Student: The target is a periplasmic divalent cation tolerance protein from Xanthobacteraceae: MDLKLVYSTFPSVASAEAVARTVVAERLAACANILPTMISVYAWQGVMERADEVVLLLKTTATCAADLMARVKAEHPYEVPAIVLIPLAGADSDFAAWVGAQTRPGGLPRG

The starting antibody Fv, numbered sequentially along each chain: VH: EVQLVESGGGLVKPGGSLRLSCAASGYTFSSYHIHWVRQAPGKGLEWIGYINTGAGVTHYNEKFKTRFTISVDKAKNSAYLQMNSLRAEDTAVYYCTRGNPHKVFLFYWGQGTLVTVSS VL: DIQMTQSPSSLSASVGDRVTITCRASEDKDITLAWYQQKPGKVPKLLIYDASKLQTGVPSRFSGTGSGTDYTLTISSLQPEDVATYFCQQYYVNIYTFGQGTKLEIK

Co-folded model of the target and the binder:
Amino acid sequence: MDLKLVYSTFPSVASAEAVARTVVAERLAACANILPTMISVYAWQGVMERADEVVLLLKTTATCAADLMARVKAEHPYEVPAIVLIPLAGADSDFAAWVGAQTRPGGLPRG
Amino acid sequence: EVQLVESGGGLVKPGGSLRLSCAASGYTFSSYHIHWVRQAPGKGLEWIGYINTGAGVTHYNEKFKTRFTISVDKAKNSAYLQMNSLRAEDTAVYYCTRGNPHKVFLFYWGQGTLVTVSS
Amino acid sequence: DIQMTQSPSSLSASVGDRVTITCRASEDKDITLAWYQQKPGKVPKLLIYDASKLQTGVPSRFSGTGSGTDYTLTISSLQPEDVATYFCQQYYVNIYTFGQGTKLEIK
Repeated sequence: MDLKLVYSTFPSVASAEAVARTVVAERLAACANILPTMISVYAWQGVMERADEVVLLLKTTATCAADLMARVKAEHPYEVPAIVLIPLAGADSDFAAWVGAQTRPGGLPRG
Repeated sequence: EVQLVESGGGLVKPGGSLRLSCAASGYTFSSYHIHWVRQAPGKGLEWIGYINTGAGVTHYNEKFKTRFTISVDKAKNSAYLQMNSLRAEDTAVYYCTRGNPHKVFLFYWGQGTLVTVSS
Repeated sequence: DIQMTQSPSSLSASVGDRVTITCRASEDKDITLAWYQQKPGKVPKLLIYDASKLQTGVPSRFSGTGSGTDYTLTISSLQPEDVATYFCQQYYVNIYTFGQGTKLEIK
């Protein structure tokens, strides 16, 4: 079982949770972790900006990862959002099996 | 240079339909959302909805969801607002707008197109 | 949808006055708030984003504060060019809502 994490950043817990509920319900991800506070630092219009943001981490399989990222992008509140795939060197075998059982290649039809 | 140009406004009778266009240029159209916002004469701004232009996913102000539809034609770098069952209170200037990367606010505005709903 | 109520609906003030405009959300949610200025005959222009961050090119006399349900736009020393209607705008879970606007006039 080849597991992946999808990392994305959001303006608020509520916006991250809305996407998390969608992708878990559609079985594109097995579960989501929401880190409620993160500080982003980046250049914006020539000026260094600091923003308080939220991190979403999604646990999925290699076969679901592309569809998961596309679904996150489709529902993302940001234009040109940060959505990245993180490969994993390994995982606990019982957890990996559970992730496989919770996900479906191609996901479920949108409601 | 990011530019948004609305068109298709005009006079329409109550109960009628009208499709507004928003022609976009100066950026990668499918990477950004397009919002529609209206302003009745002498009144405030009212958000109608937006479309994720790449994915085609839409979100609406509940007030308009049954009568107004937002769509895109990626080949023409254009978004559309289809308005049905028009009423006198729909008389307004209609704007299309776009935000900036990693943000949830409206930064680029077109000049607007006037829709008048009158007998 | 969350409603945004602005106060006052209109006001008149003198050059140099400190002006405050408030916006109240109908629900205590984790909203993202912006302020816009619309000068007569012009399209709206972003002033403040994320409640308190000044957009590039906006004069430093403008500031924003607030969280939860109550948000404030302040002009520390009113200038003649500040004649405009001011709008707050919230974002919460894919839905955007404007306040009804505050017309600012200069005596």

Tutor: All structures and binding effects here are computed estimates, untested by experiment.

Student: What happens with VH V57->T and VL D30->E?

Tutor: VH V57 rests on target A74, and VL D30 grazes target S12 and V13. The prediction comes out level with the start. The threonine hydrogen-bonds to the A74 backbone and the longer glutamate reaches S12, without evident benefit.

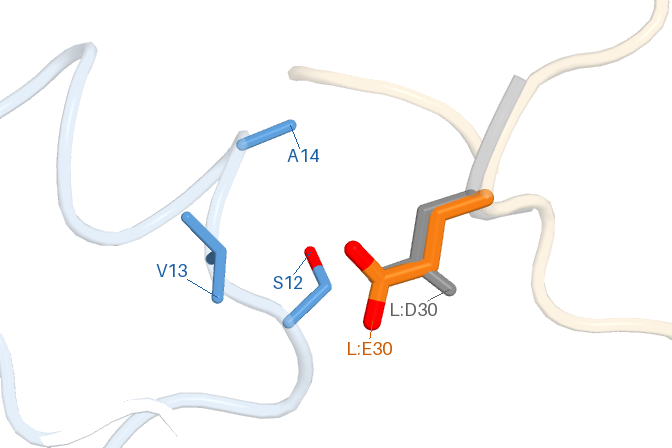
VL D30->E near target S12, V13 and A14, with the old side chain gray, the new orange and the target blue. Each close-up shows one of several predicted models, with close polar atoms joined by dashes; only those that persist from model to model count as bonds in the text.

Student: And VH S31->N, N100->V and H102->P with VL Y91->H?

Tutor: VH S31 skims target E79 and V80, N100 contacts target W44 and E79, and H102 grips the target's Y78–A82 stretch. VL Y91 lies on target P77. The predicted standing is about unchanged. Valine keeps W44 and proline finds target Y42, perhaps offsetting lost hydrogen bonds to E79 and V80.

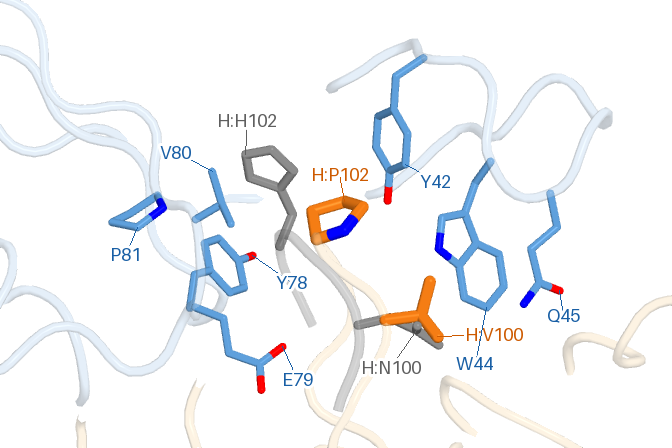
VH H102->P and N100->V near target Y42, W44 and E79.

Student: What about VL Y92->V and Y96->F?

Tutor: VL Y92 covers target A14, while Y96 brushes target P77. This design comes out behind in the prediction. Neither replacement holds a contact, and VH CDR-H3 loses backbone hydrogen bonds to target E79. Valine may be too short to reach A14.

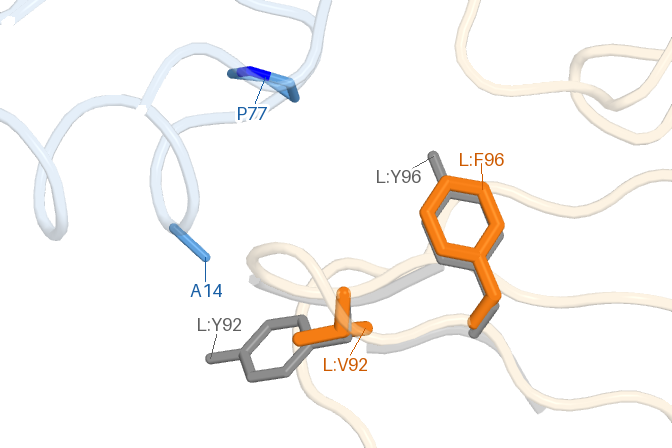
VL Y92->V and Y96->F near target A14 and P77.

Student: VH Y50->T with VL K53->V?

Tutor: VH Y50 has no steady contact, but VL K53 forms a salt bridge with target E49 and hydrogen-bonds to the target R50 backbone. The prediction puts this far behind, with no reliable placement on the target. Valine cannot make the lysine's bonds, though losing the tyrosine may also matter.

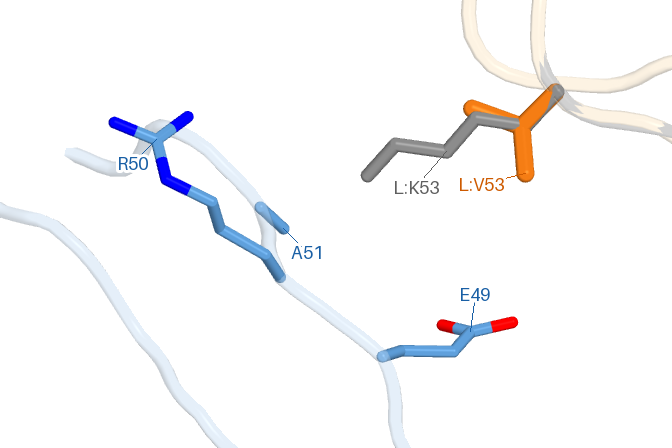
VL K53->V near target E49 and R50.

Student: How about VH V104->F with VL Y49->W, Y91->W and Y96->R?

Tutor: VH V104 sits on target P77 and Y78, VL Y91 and Y96 border P77, and VL Y49 hydrogen-bonds to target E49. It is roughly a predicted tie. The larger rings still pack on Y78, P77 and E49, but the tyrosine's hydrogen bond goes and arginine finds no partner. The bulk seems tolerated without helping.

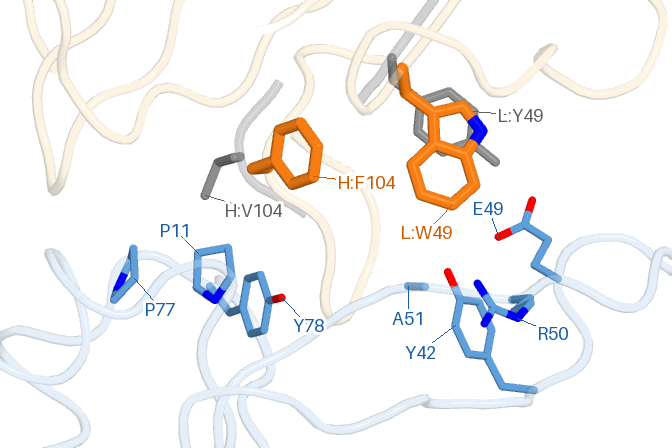
VL Y49->W and VH V104->F near target E49, P77 and Y78.

Student: What do VH S31->N and Y32->R do?

Tutor: In CDR-H1, S31 skims target E79 and V80, and Y32 lies against both. The pair comes out ahead in the prediction and becomes the running best. VH N31 meets target K73, R32 packs on E79, and the unchanged VH R98 gains a salt bridge to E79. Positive charge around that acid probably helps, although the backbone hydrogen bonds there also rearrange.

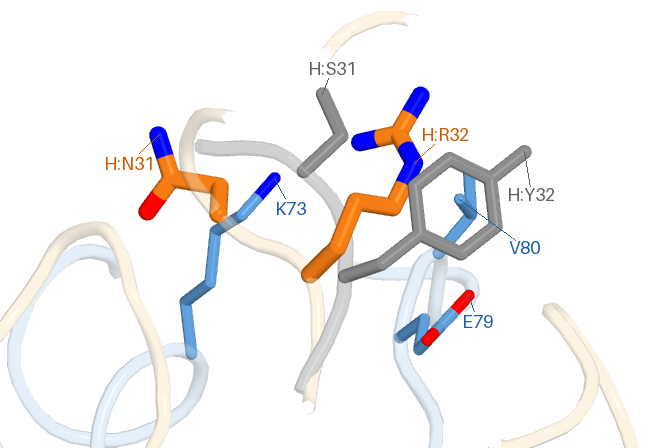
VH Y32->R and S31->N near target K73, E79 and V80.

Student: From there, VH P101->L, K103->R and F107->V with VL K53->R?

Tutor: VH P101 bonds backbone to backbone with target E79 and V80, K103 engages target Y42 and E49, and F107 has no steady partner. VL K53 also pairs with E49. Predicted binding falls behind the running best. VH L101 and R103 keep those contacts, but VL R53 trades E49 for target D52 and approaches the positive target R50. That shift is a plausible cost.

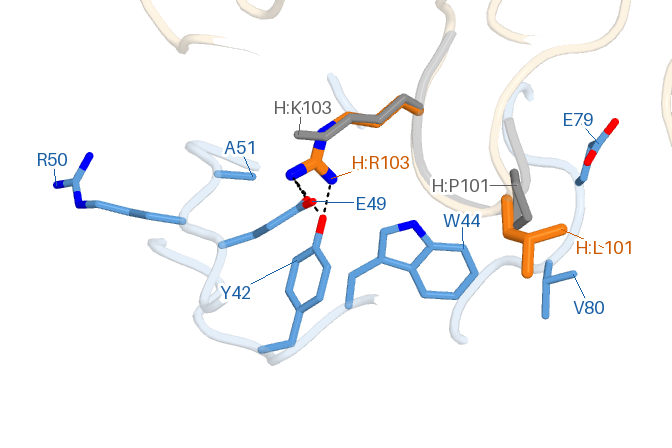
VH P101->L and K103->R near target Y42, W44, E49 and V80.

Student: And VH R98->N with P101->K?

Tutor: VH R98 bridges to target E79, while P101 holds the backbone there and at V80. Neither design leads in the prediction. Asparagine gives up the salt bridge, but VH R32 takes it over, and lysine preserves the backbone bonds. E79 apparently accepts either arginine.

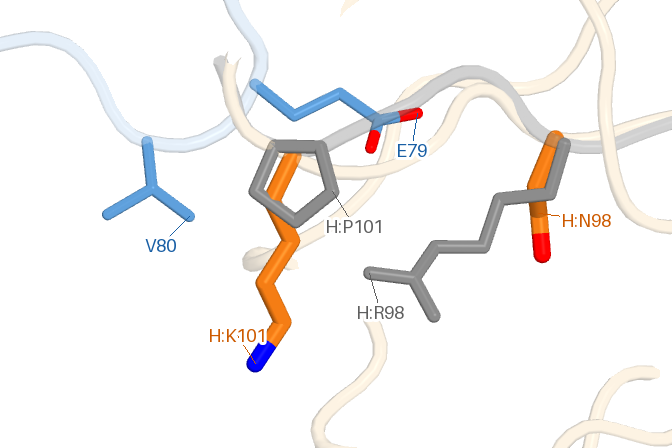
VH P101->K and R98->N near target E79 and V80.

Student: VH F107->M with VL K53->F?

Tutor: VH F107 makes no lasting contact, whereas VL K53 holds target E49 and R50. This one lands behind in the prediction. Methionine only grazes target Q45, and the new phenylalanine only grazes R50. An uncharged ring cannot replace the salt bridge, which likely contributes.

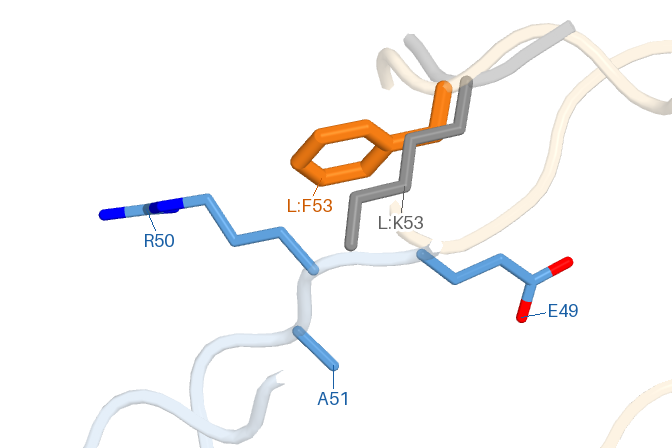
VL K53->F near target E49 and R50.

Student: What comes of VH H33->M and Y50->G?

Tutor: VH H33 fits against target P77 and E79, and Y50 just brushes target H76. The design comes out far behind in the prediction. Methionine keeps E79 but loses P77, and glycine loses the H76 touch. These changes seem small for such a drop; the tyrosine may support the binder's own loops.

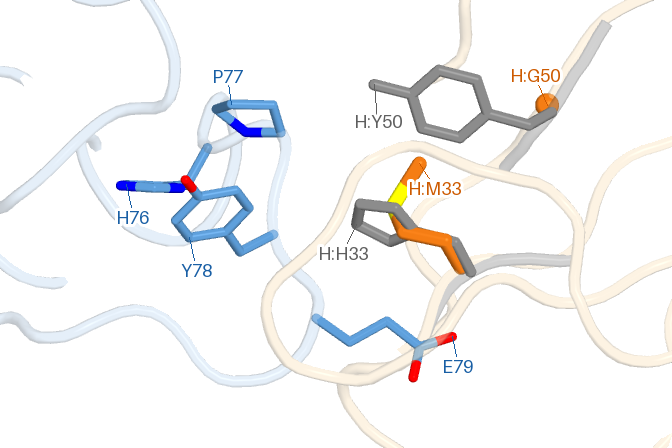
VH H33->M and Y50->G near target H76, P77 and E79.

Student: And VH H33->Y with VL K53->R?

Tutor: VH H33 contacts target P77 and E79, and VL K53 pairs with target E49. The prediction leaves this far behind. Tyrosine adds hydrogen bonds to the backbone of target H76 and Y78 but loses P77, while arginine again leaves E49 for the like-charged target R50. Either loss could outweigh the new bonds.

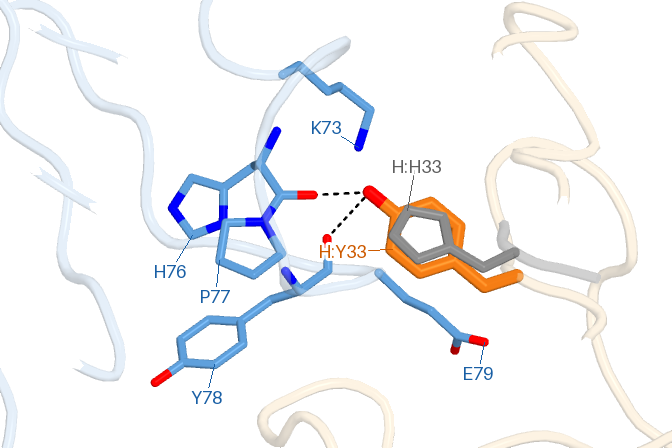
VH H33->Y near target H76, P77, Y78 and E79.

Student: What about VH N52->E with VL T56->H, Y91->S and V93->M?

Tutor: VH N52 hydrogen-bonds to the target K73 backbone. VL T56 grazes target Q45, Y91 rests on target P77, and V93 on target A14. Together the mutations come out behind in the prediction. Histidine packs on Q45 and methionine keeps A14, but serine loses P77 and glutamate loses the hydrogen bond, perhaps because it lacks asparagine's donor group.

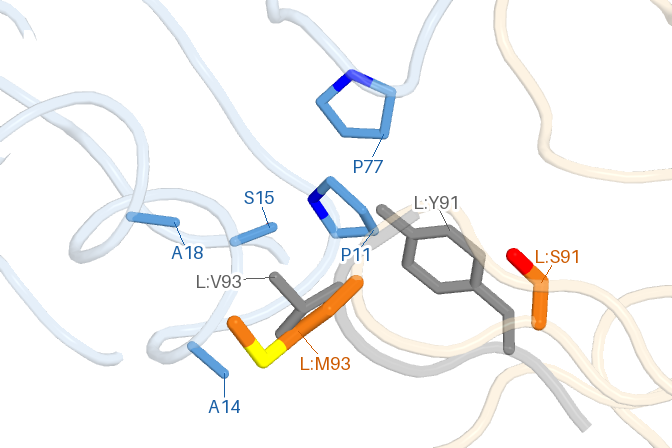
VL V93->M and Y91->S near target A14 and P77.

Student: How do VH P101->H and F107->Y fare?

Tutor: VH P101 lies along target E79 and V80, and F107 has no steady partner. They move ahead in the prediction, giving a new running best. Histidine keeps the backbone bonds and adds target W44, while neighboring VH H102 shifts from V80 to target Y42 and W44. Tyrosine makes no steady contact. The loop's new fit may help, but leucine at 101 also reached W44 in a losing design, so that contact alone is not enough.

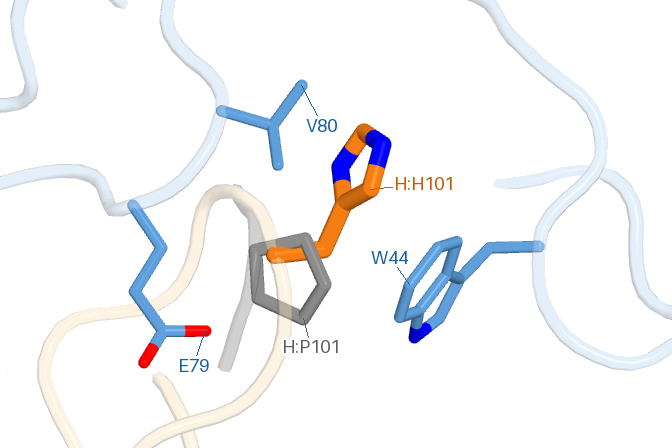
VH P101->H near target W44, E79 and V80.

Student: On that design, VH N100->V and H102->G with VL T32->I and Y91->H?

Tutor: VH N100 touches target W44, and H102 touches target Y42, W44 and Y78. VL T32 skims target P11, and Y91 rests on target P77. The set comes out ahead in the prediction and is carried forward. Glycine and histidine give up packing, but isoleucine settles on P11, and target E79 gains backbone hydrogen bonds from VH G99 and V100 and a salt bridge from VH R32. Glycine may let the loop sit better, though no mutation is isolated.

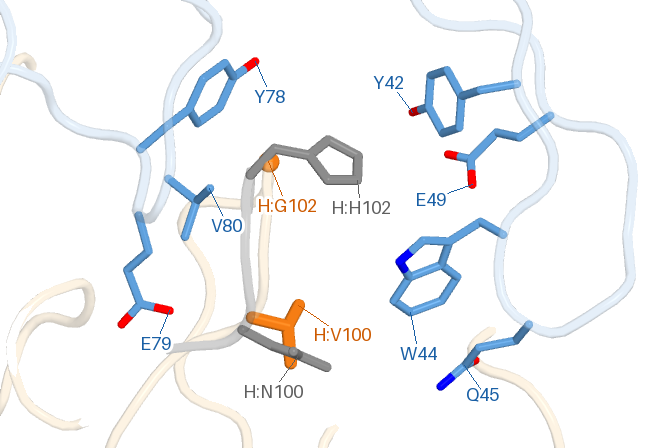
VH H102->G and N100->V near target Y42, W44, Y78 and E79.

Student: Then VH V100->D with VL Y49->L?

Tutor: VH V100 and VL Y49 both pack on target W44, and hydrogen-bond to target E79 and E49 respectively. The result trails the running best in the prediction. Leucine loses contact, and aspartate keeps only W44. VH R32's salt bridge also disappears, possibly because another acid near E79 disturbs it.

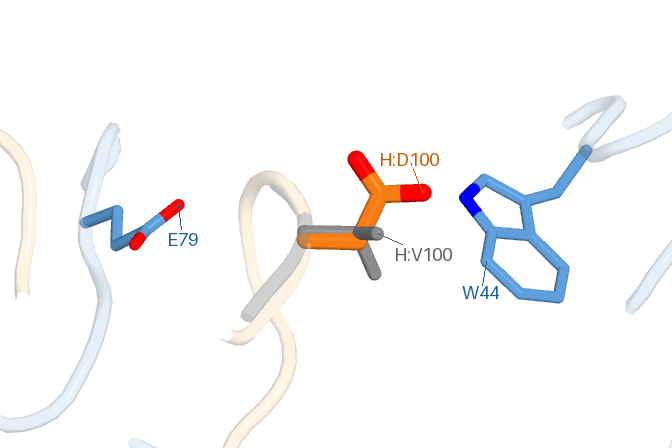
VH V100->D near target W44 and E79.

Student: And VH N31->S, R32->Y, H101->F and K103->R?

Tutor: VH N31 and H101 touch target V80, R32 bridges to target E79, and K103 engages target Y42, W44 and E49. This comes out behind in the prediction. Tyrosine loses the salt bridge, phenylalanine loses a hydrogen bond to V80, and arginine loses W44. Undoing the earlier CDR-H1 gain probably contributes.

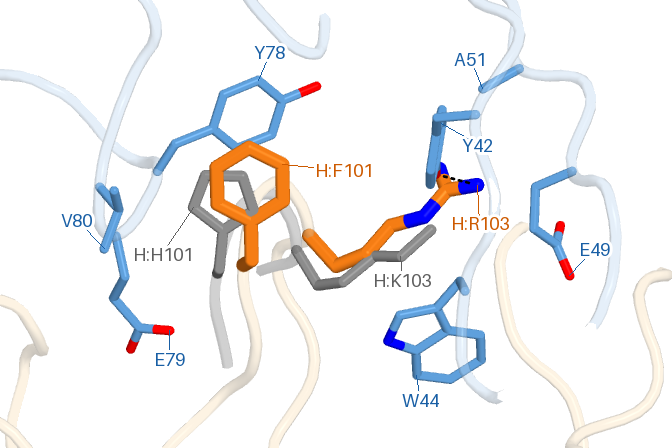
VH K103->R and H101->F near target Y42, W44, E49 and V80.

Student: What about VH N52->S with VL D30->G, Y49->W and V93->T?

Tutor: VH N52 bonds to the backbone of target K73 and A74, and VL D30 to that of target V13. VL Y49 holds target W44 and E49, and V93 covers target A14 and S15. The prediction places it far behind. All those hydrogen bonds vanish, threonine keeps only A14, and VH K103 loses its E49 salt bridge. The losses likely add up.

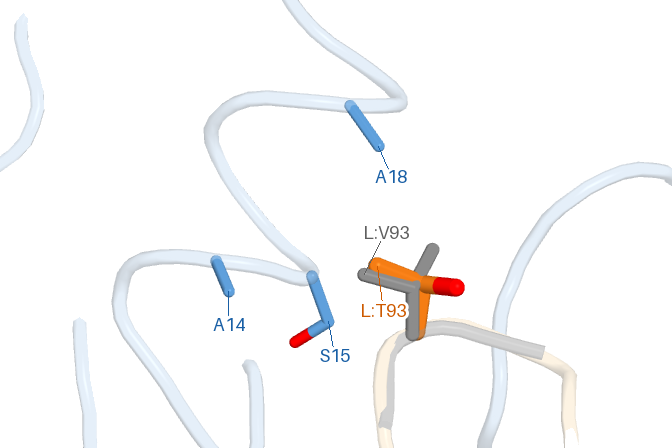
VL V93->T near target A14 and S15.

Student: Which design is best overall?

Tutor: The one with VH S31->N, Y32->R, N100->V, P101->H, H102->G and F107->Y plus VL T32->I and Y91->H. It comes out far ahead of the start in the prediction, with a confidently modeled interface: VH: EVQLVESGGGLVKPGGSLRLSCAASGYTFSNRHIHWVRQAPGKGLEWIGYINTGAGVTHYNEKFKTRFTISVDKAKNSAYLQMNSLRAEDTAVYYCTRGVHGKVFLYYWGQGTLVTVSS VL: DIQMTQSPSSLSASVGDRVTITCRASEDKDIILAWYQQKPGKVPKLLIYDASKLQTGVPSRFSGTGSGTDYTLTISSLQPEDVATYFCQQHYVNIYTFGQGTKLEIK

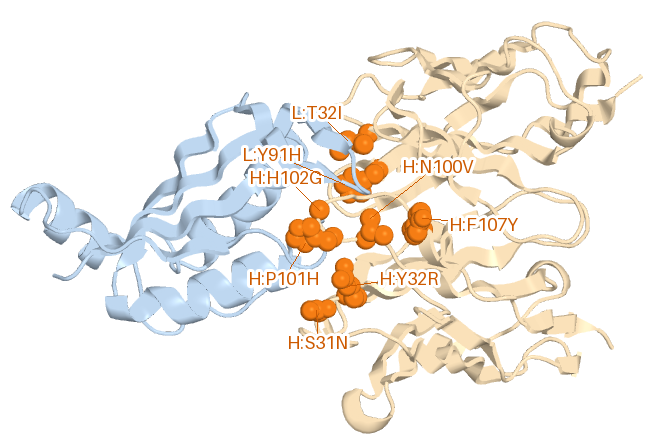
The final complex, target pale blue and binder pale orange, with changed side chains as orange spheres.

Student: So what does this target want from a binder?

Tutor: The predictions favor positive partners for two acids: VH R32 for target E79, supported by CDR-H3 backbone hydrogen bonds, and VH K103 and VL K53 for target E49. They favor hydrophobic packing from VH V100 and VL Y49 on target W44, VH V104 on target P77 and Y78, and VL I32, Y92 and V93 on target P11 and A14. VH N52 supplies an amide for the target backbone at K73 and A74.

They disfavor an acid at VH 100, a smaller residue at VL 49 or 92, and replacing VH H33, Y50, N52 or VL K53, even swapping that lysine for arginine. Because mutations always came in groups, each single-position preference remains an inference.